# Tuning a helical minibinder against a DUF503 domain-containing protein

The target, a DUF503 domain-containing protein from a candidate division Zixibacteria bacterium: MVTVALRCRLELPGVGSLKEKRRILKSLMARLRNSFNISIAEVGDNDVLRTATLGAAVVANSSSFADQVIAKVVDRIKSEPELILADYQTELY

The starting binder, 94 residues long: SVEKEINKAYKKIEKKLKKIYKKTKNKEAKKVFKKLIKRAERAKDKPDDMKIEVMGLFLQKIAYLEPKDAKVQKEVAKLRKRVKELDKKLKALQ

Computed backbone of the complex, before any changes:
């Protein structure tokens, strides 16, 4: 059994309020939860308007499968129209 | 004026989004371009610094979604340079 964690730093260009930021992030996280078997939450930069940090975790029987799920999650985030994936990192447990 | 130059670049990027949207056959990419066009309509009356930010976003997404189109990549590179120049000019007026 392996767990792979994903930490994503996001930029939200042109966002004018924390309410708008929350709506964008909640929508993204809900769609990711619907598409992938992951746990995901905002874990940093909550009070900063144009940046956000998301943390996610995948539990799998192999690191190869978990890495494939993480790659698809990352690709989905990269294609999001309202934000930029600035960087990300993964950690195997 | 810097404002006129920013609006000119903004209109050019908006036209590029619409042109790629019409040509793109990939359903997933087409959905993203449609949302970017809607965002561009909402942001056209925003302050110049916010327009600079969203132009950067649009160019990043074009580059990501059309990775194999060399003509698009060259145009994006030129527009990114232009947006950086305009950002510098805008900040110098502070």

The site on the target centered on two stretches. One was a loop carrying Pro13 and Gly14, with Arg50 nearby. The other ran from the end of a helix (Lys78, Ser79) through a loop (Glu80 to Leu83) into a strand (Ile84). The binder met them with its second and third helices.

Every structure and binding outcome described here was computed rather than measured. Each candidate carried one swap and was compared with the parent, the best design up to that point.

## Tyrosine 64 to serine

The sequence with serine at position 64 was predicted to bind more loosely than the parent. Binder Tyr64, on the third helix, had rested against target Lys78 and Ser79, whereas serine made no steady contact. A few new contacts appeared elsewhere, but they apparently could not make up for the ring. The swap was dropped.

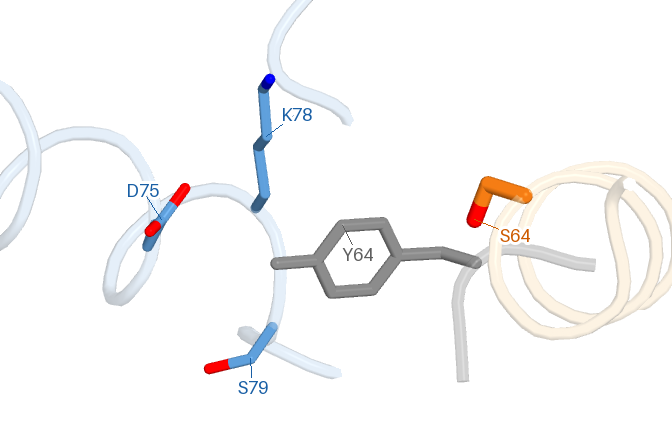
Tyrosine 64 to serine near target Asp75, Lys78 and Ser79, with the old side chain in gray, the new one in orange and target residues in blue. Each close-up shows one of several predicted models, with close polar atoms joined by dashes; the text goes by what most predictions agree on, which may be fewer bonds.

## Lysine 61 to proline

The modelled interaction lost a great deal of strength with proline at position 61. From the third helix, binder Lys61 had hydrogen-bonded to the backbone of target Lys78, Glu80 and Leu83 and lain against Glu80 and Pro81. The candidate could not be placed on the target with confidence. Proline cannot donate those bonds and also distorts helices, so either effect could have been responsible.

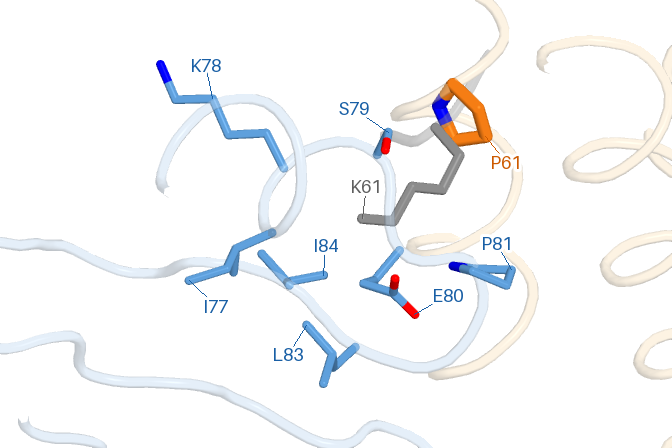
Lysine 61 to proline, overlaid on the parent's pose, beside target Ile77 to Pro81, Leu83 and Ile84.

## Aspartate 48 to serine

This swap looked neutral for predicted affinity. Neither aspartate nor serine at this third-helix position touched the target steadily, and the parent stayed.

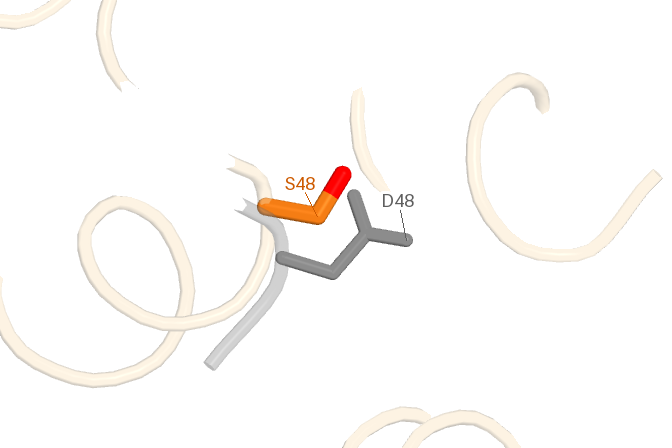
Aspartate 48 to serine, with no target residue close enough to draw.

## Glutamate 53 to phenylalanine

The phenylalanine candidate was predicted to be a far looser binder. Binder Glu53, on the third helix, had lain against target Pro13 and Arg50, forming a salt bridge with Arg50 and a hydrogen bond to the Gly14 backbone. With phenylalanine, no reliable binding arrangement emerged. A bulky ring with no polar atoms probably suited this spot poorly.

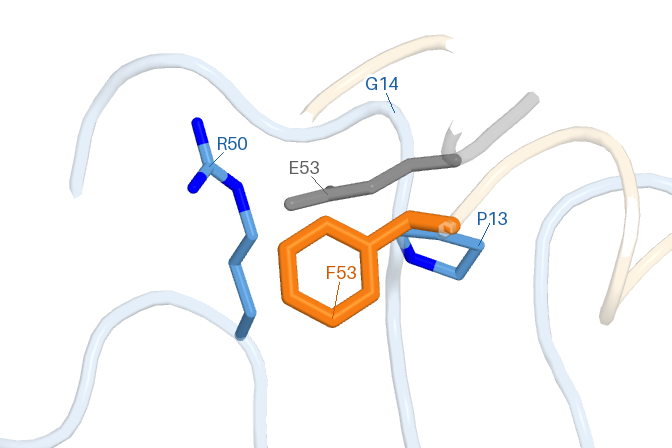
Glutamate 53 to phenylalanine beside target Pro13, Gly14 and Arg50.

## Glutamine 60 to aspartate

For the aspartate variant, computed binding stayed about the same. Binder Gln60, on the third helix, had leaned on target Ile84, and aspartate did too. The position seemed to tolerate a shorter, charged side chain, but the swap was not kept.

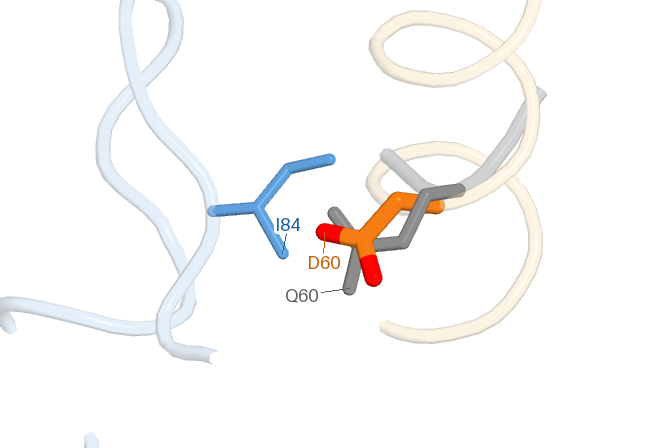
Glutamine 60 to aspartate beside target Ile84.

## Arginine 39 to tyrosine

The sequence with tyrosine at position 39 was predicted to bind more tightly. Binder Arg39, on the second helix, had hydrogen-bonded to the backbone of target Pro13. Tyrosine gave up that bond and settled against target Glu82, while binder Val32 gained contact with target Ser79.

A broad, fairly rigid ring may have fitted here better than a flexible arginine. The gain came even though binder Lys35 and Arg42 now sat near like charges, target Arg31 and Arg23 respectively. This candidate became the parent.

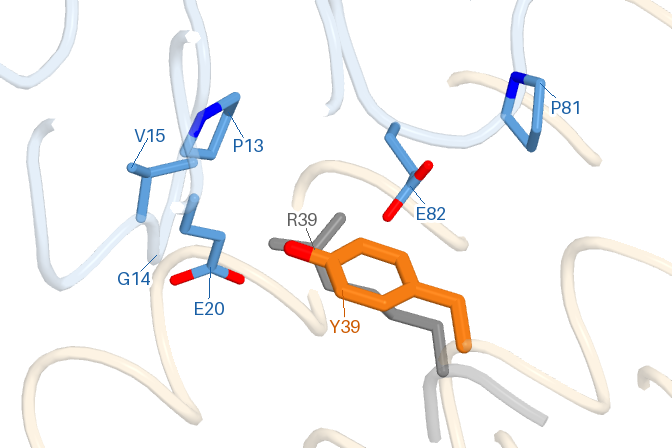
Arginine 39 to tyrosine among target Pro13, Gly14, Val15, Glu20, Pro81 and Glu82.

## Valine 54 to glutamate

With glutamate at position 54, the modelled interaction weakened sharply. Binder Val54, on the third helix, had only grazed target Pro13 and Gly14, yet the candidate had no dependable position on the target. So light a contact hardly explains the loss. A longer, charged side chain may have crowded the loop or been shut away from water.

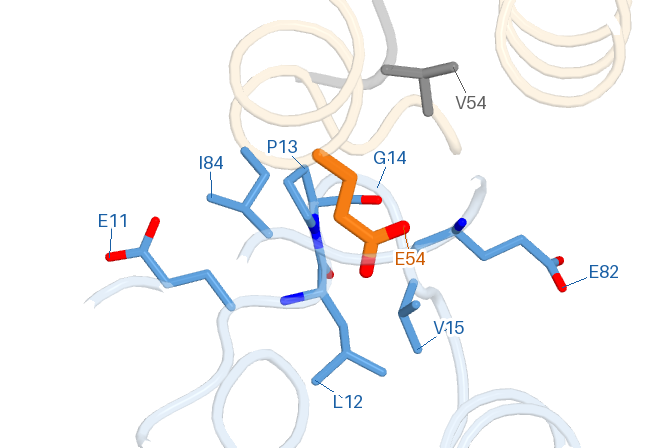
Valine 54 to glutamate, overlaid on the parent's pose, near target Glu11 to Val15, Glu82 and Ile84.

## Lysine 35 to glutamine

This swap made little difference to predicted affinity. Binder Lys35, on the second helix, had touched target Pro81 while lying near the positive Arg31. Glutamine kept the proline contact and removed the like-charge pairing, which suggests that the repulsion had cost little. Lysine was retained.

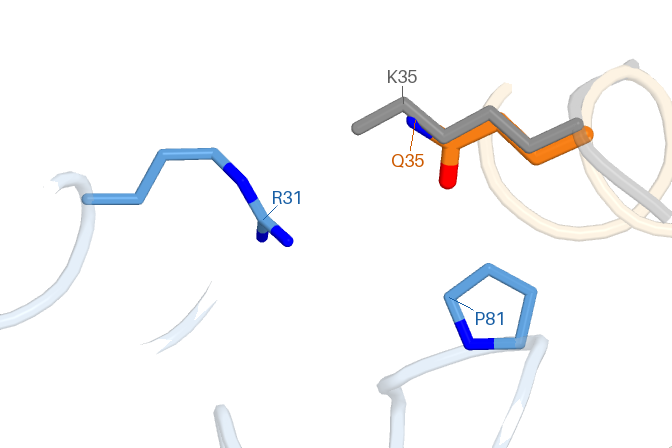
Lysine 35 to glutamine near target Arg31 and Pro81.

## Lysine 35 to tryptophan

The tryptophan candidate was expected to bind far more loosely than the parent. Lysine and glutamine had both fitted against target Pro81, but tryptophan left the complex without a trustworthy model. Since losing the charge had been harmless, the large, rigid ring was the likelier problem.

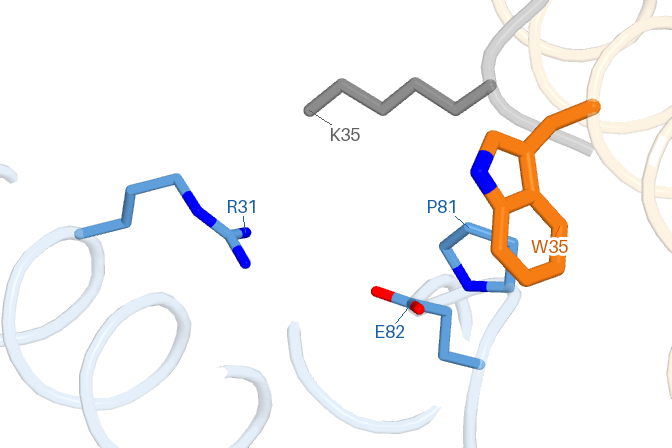
Lysine 35 to tryptophan near target Arg31, Pro81 and Glu82.

## Leucine 57 to methionine

For the methionine variant, predicted binding deteriorated greatly. Binder Leu57, on the third helix, had bridged both stretches of the site by touching target Pro13, Glu82, Leu83 and Ile84. Methionine kept all of these and added Pro81, and binder Tyr39 and Val54 gained contacts with target Pro13.

However, binder Glu53 lost its hydrogen bond and packing with target Gly14, and binder Met50 lost target Gly16. The longer, unbranched side chain may have shifted the helix against that loop. Touching more residues locally did not mean a better fit overall.

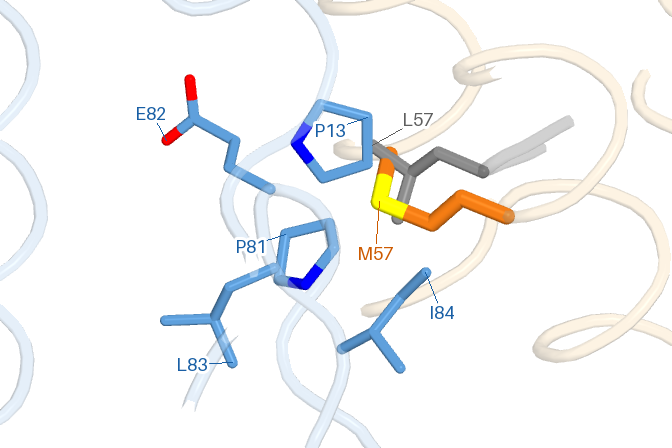
Leucine 57 to methionine among target Pro13 and Pro81 to Ile84.

## Glutamine 60 to histidine

The sequence with histidine at position 60 was predicted to bind more tightly. Histidine leaned on target Ile84, just as glutamine and aspartate had, so the contacts alone did not explain the gain. Its flat ring may have covered the nonpolar side chain more snugly. The candidate, now carrying Tyr39 and His60, became the parent.

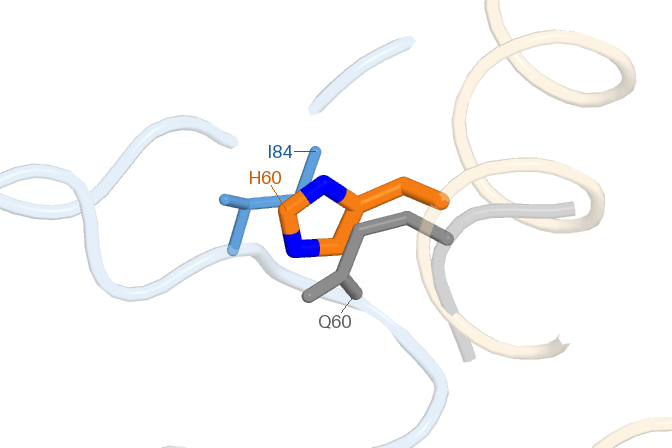
Glutamine 60 to histidine beside target Ile84.

## Glutamate 14 to lysine

The modelled interaction kept about the parent's strength after this charge reversal. Binder position 14 lay on the first helix and had no lasting contact with the target in either form. The parent was unchanged.

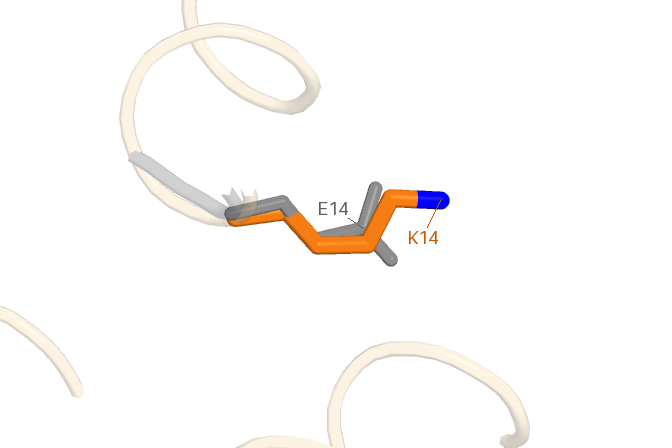
Glutamate 14 to lysine, with no target residue near enough to show.

## Tyrosine 39 to arginine

Restoring arginine brought a predicted loss of affinity. It recovered the hydrogen bond to the target Pro13 backbone but gave up tyrosine's contact with Glu82. Binder Lys46, in a loop, also lost a salt bridge to target Glu20 and a hydrogen bond to the Gly14 backbone, and binder Met50 came away from Gly14.

Tyrosine had now outperformed arginine both with and without His60, perhaps partly by helping its neighbors sit well. Tyr39 stayed.

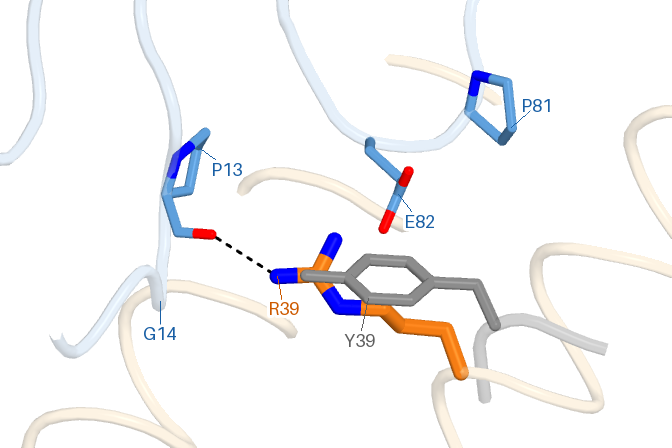
Tyrosine 39 to arginine near target Pro13, Gly14, Pro81 and Glu82.

## Lysine 8 to alanine

The alanine candidate was computed to bind on par with the parent. This first-helix position made no steady contact with the target before or after, and the swap was not adopted.

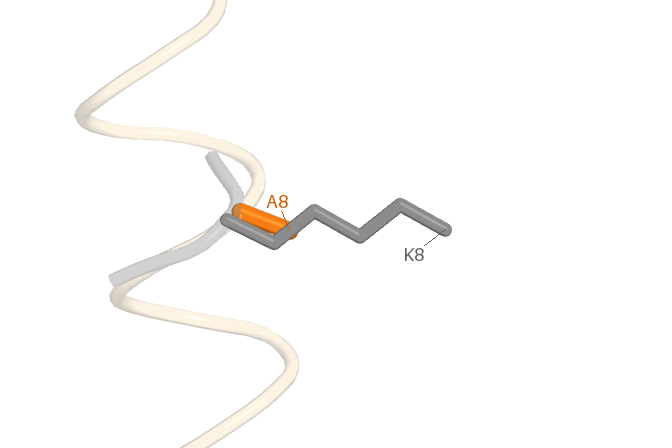
Lysine 8 to alanine, with no target residue within drawing range.

## Glutamate 53 to glutamine

For the glutamine variant, predicted binding persisted largely unchanged. Glutamine lost the salt bridge to target Arg50, but it still lay against Pro13, Gly14 and Arg50 and hydrogen-bonded to the Gly14 backbone. Set beside the phenylalanine result, this suggested that size and hydrogen bonding mattered more here than charge. Glu53 remained.

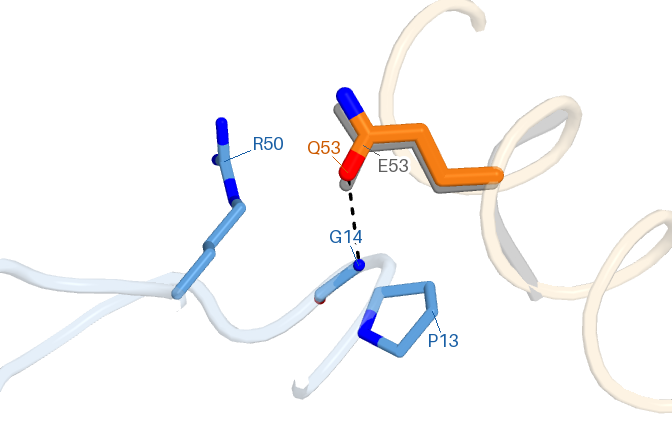
Glutamate 53 to glutamine beside target Pro13, Gly14 and Arg50.

## Leucine 57 to asparagine

The sequence with asparagine at position 57 was predicted to bind more loosely. Asparagine still touched target Pro13 and Ile84 and added a hydrogen bond to the Pro81 backbone, but it lost leucine's contacts with Glu82 and Leu83. A small polar group probably filled this space less well. Because nonpolar methionine had fared even worse, leucine's shape appeared to matter along with its hydrophobicity.

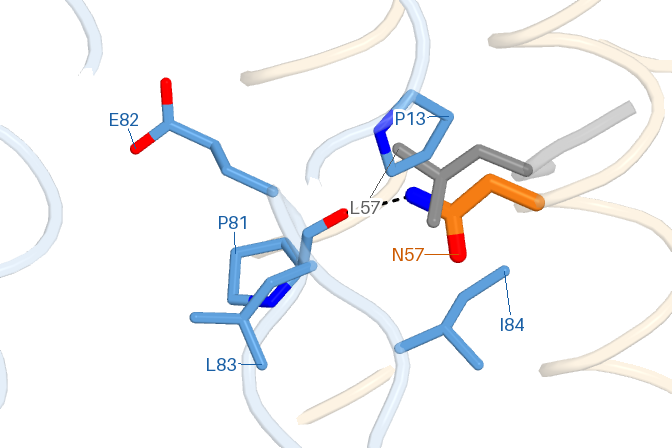
Leucine 57 to asparagine among target Pro13 and Pro81 to Ile84.

## The final design

The best design carried two swaps, arginine 39 to tyrosine and glutamine 60 to histidine. It was predicted to bind far better than the starting binder, and its interface was modelled with confidence.

Its sequence: SVEKEINKAYKKIEKKLKKIYKKTKNKEAKKVFKKLIKYAERAKDKPDDMKIEVMGLFLHKIAYLEPKDAKVQKEVAKLRKRVKELDKKLKALQ

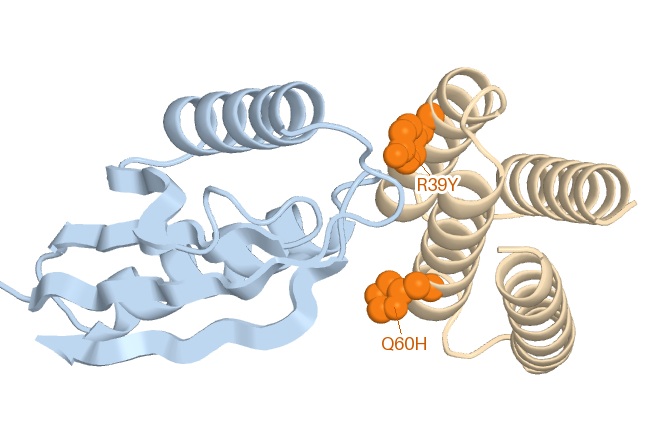
The final complex, with the target in pale blue, the binder in pale orange and the changed side chains, Tyr39 and His60, as orange spheres.

## What this target wants from a binder

Along the binder's third helix, the predictions favored leucine at 57, between target Pro13 and the Glu82 to Ile84 stretch. They also favored glutamate or glutamine at 53 to bond with the target Gly14 backbone, and lysine at 61 to reach the backbone of target Lys78, Glu80 and Leu83.

Rings were preferred at three binder positions: Tyr39 against target Glu82, His60 against Ile84 and Tyr64 against Lys78. Binder position 35 accepted lysine or glutamine beside target Pro81. Binder Val32, Leu36, Arg42, Lys46 and Met50 completed the interface but were never varied.

The predictions argued against bulky rings at binder positions 35 and 53, glutamate in place of the small Val54, methionine or asparagine at 57, proline at 61, serine at 64 and arginine at 39. The swaps at 8, 14 and 48, which made no steady contact with the target, left predicted binding about where it was.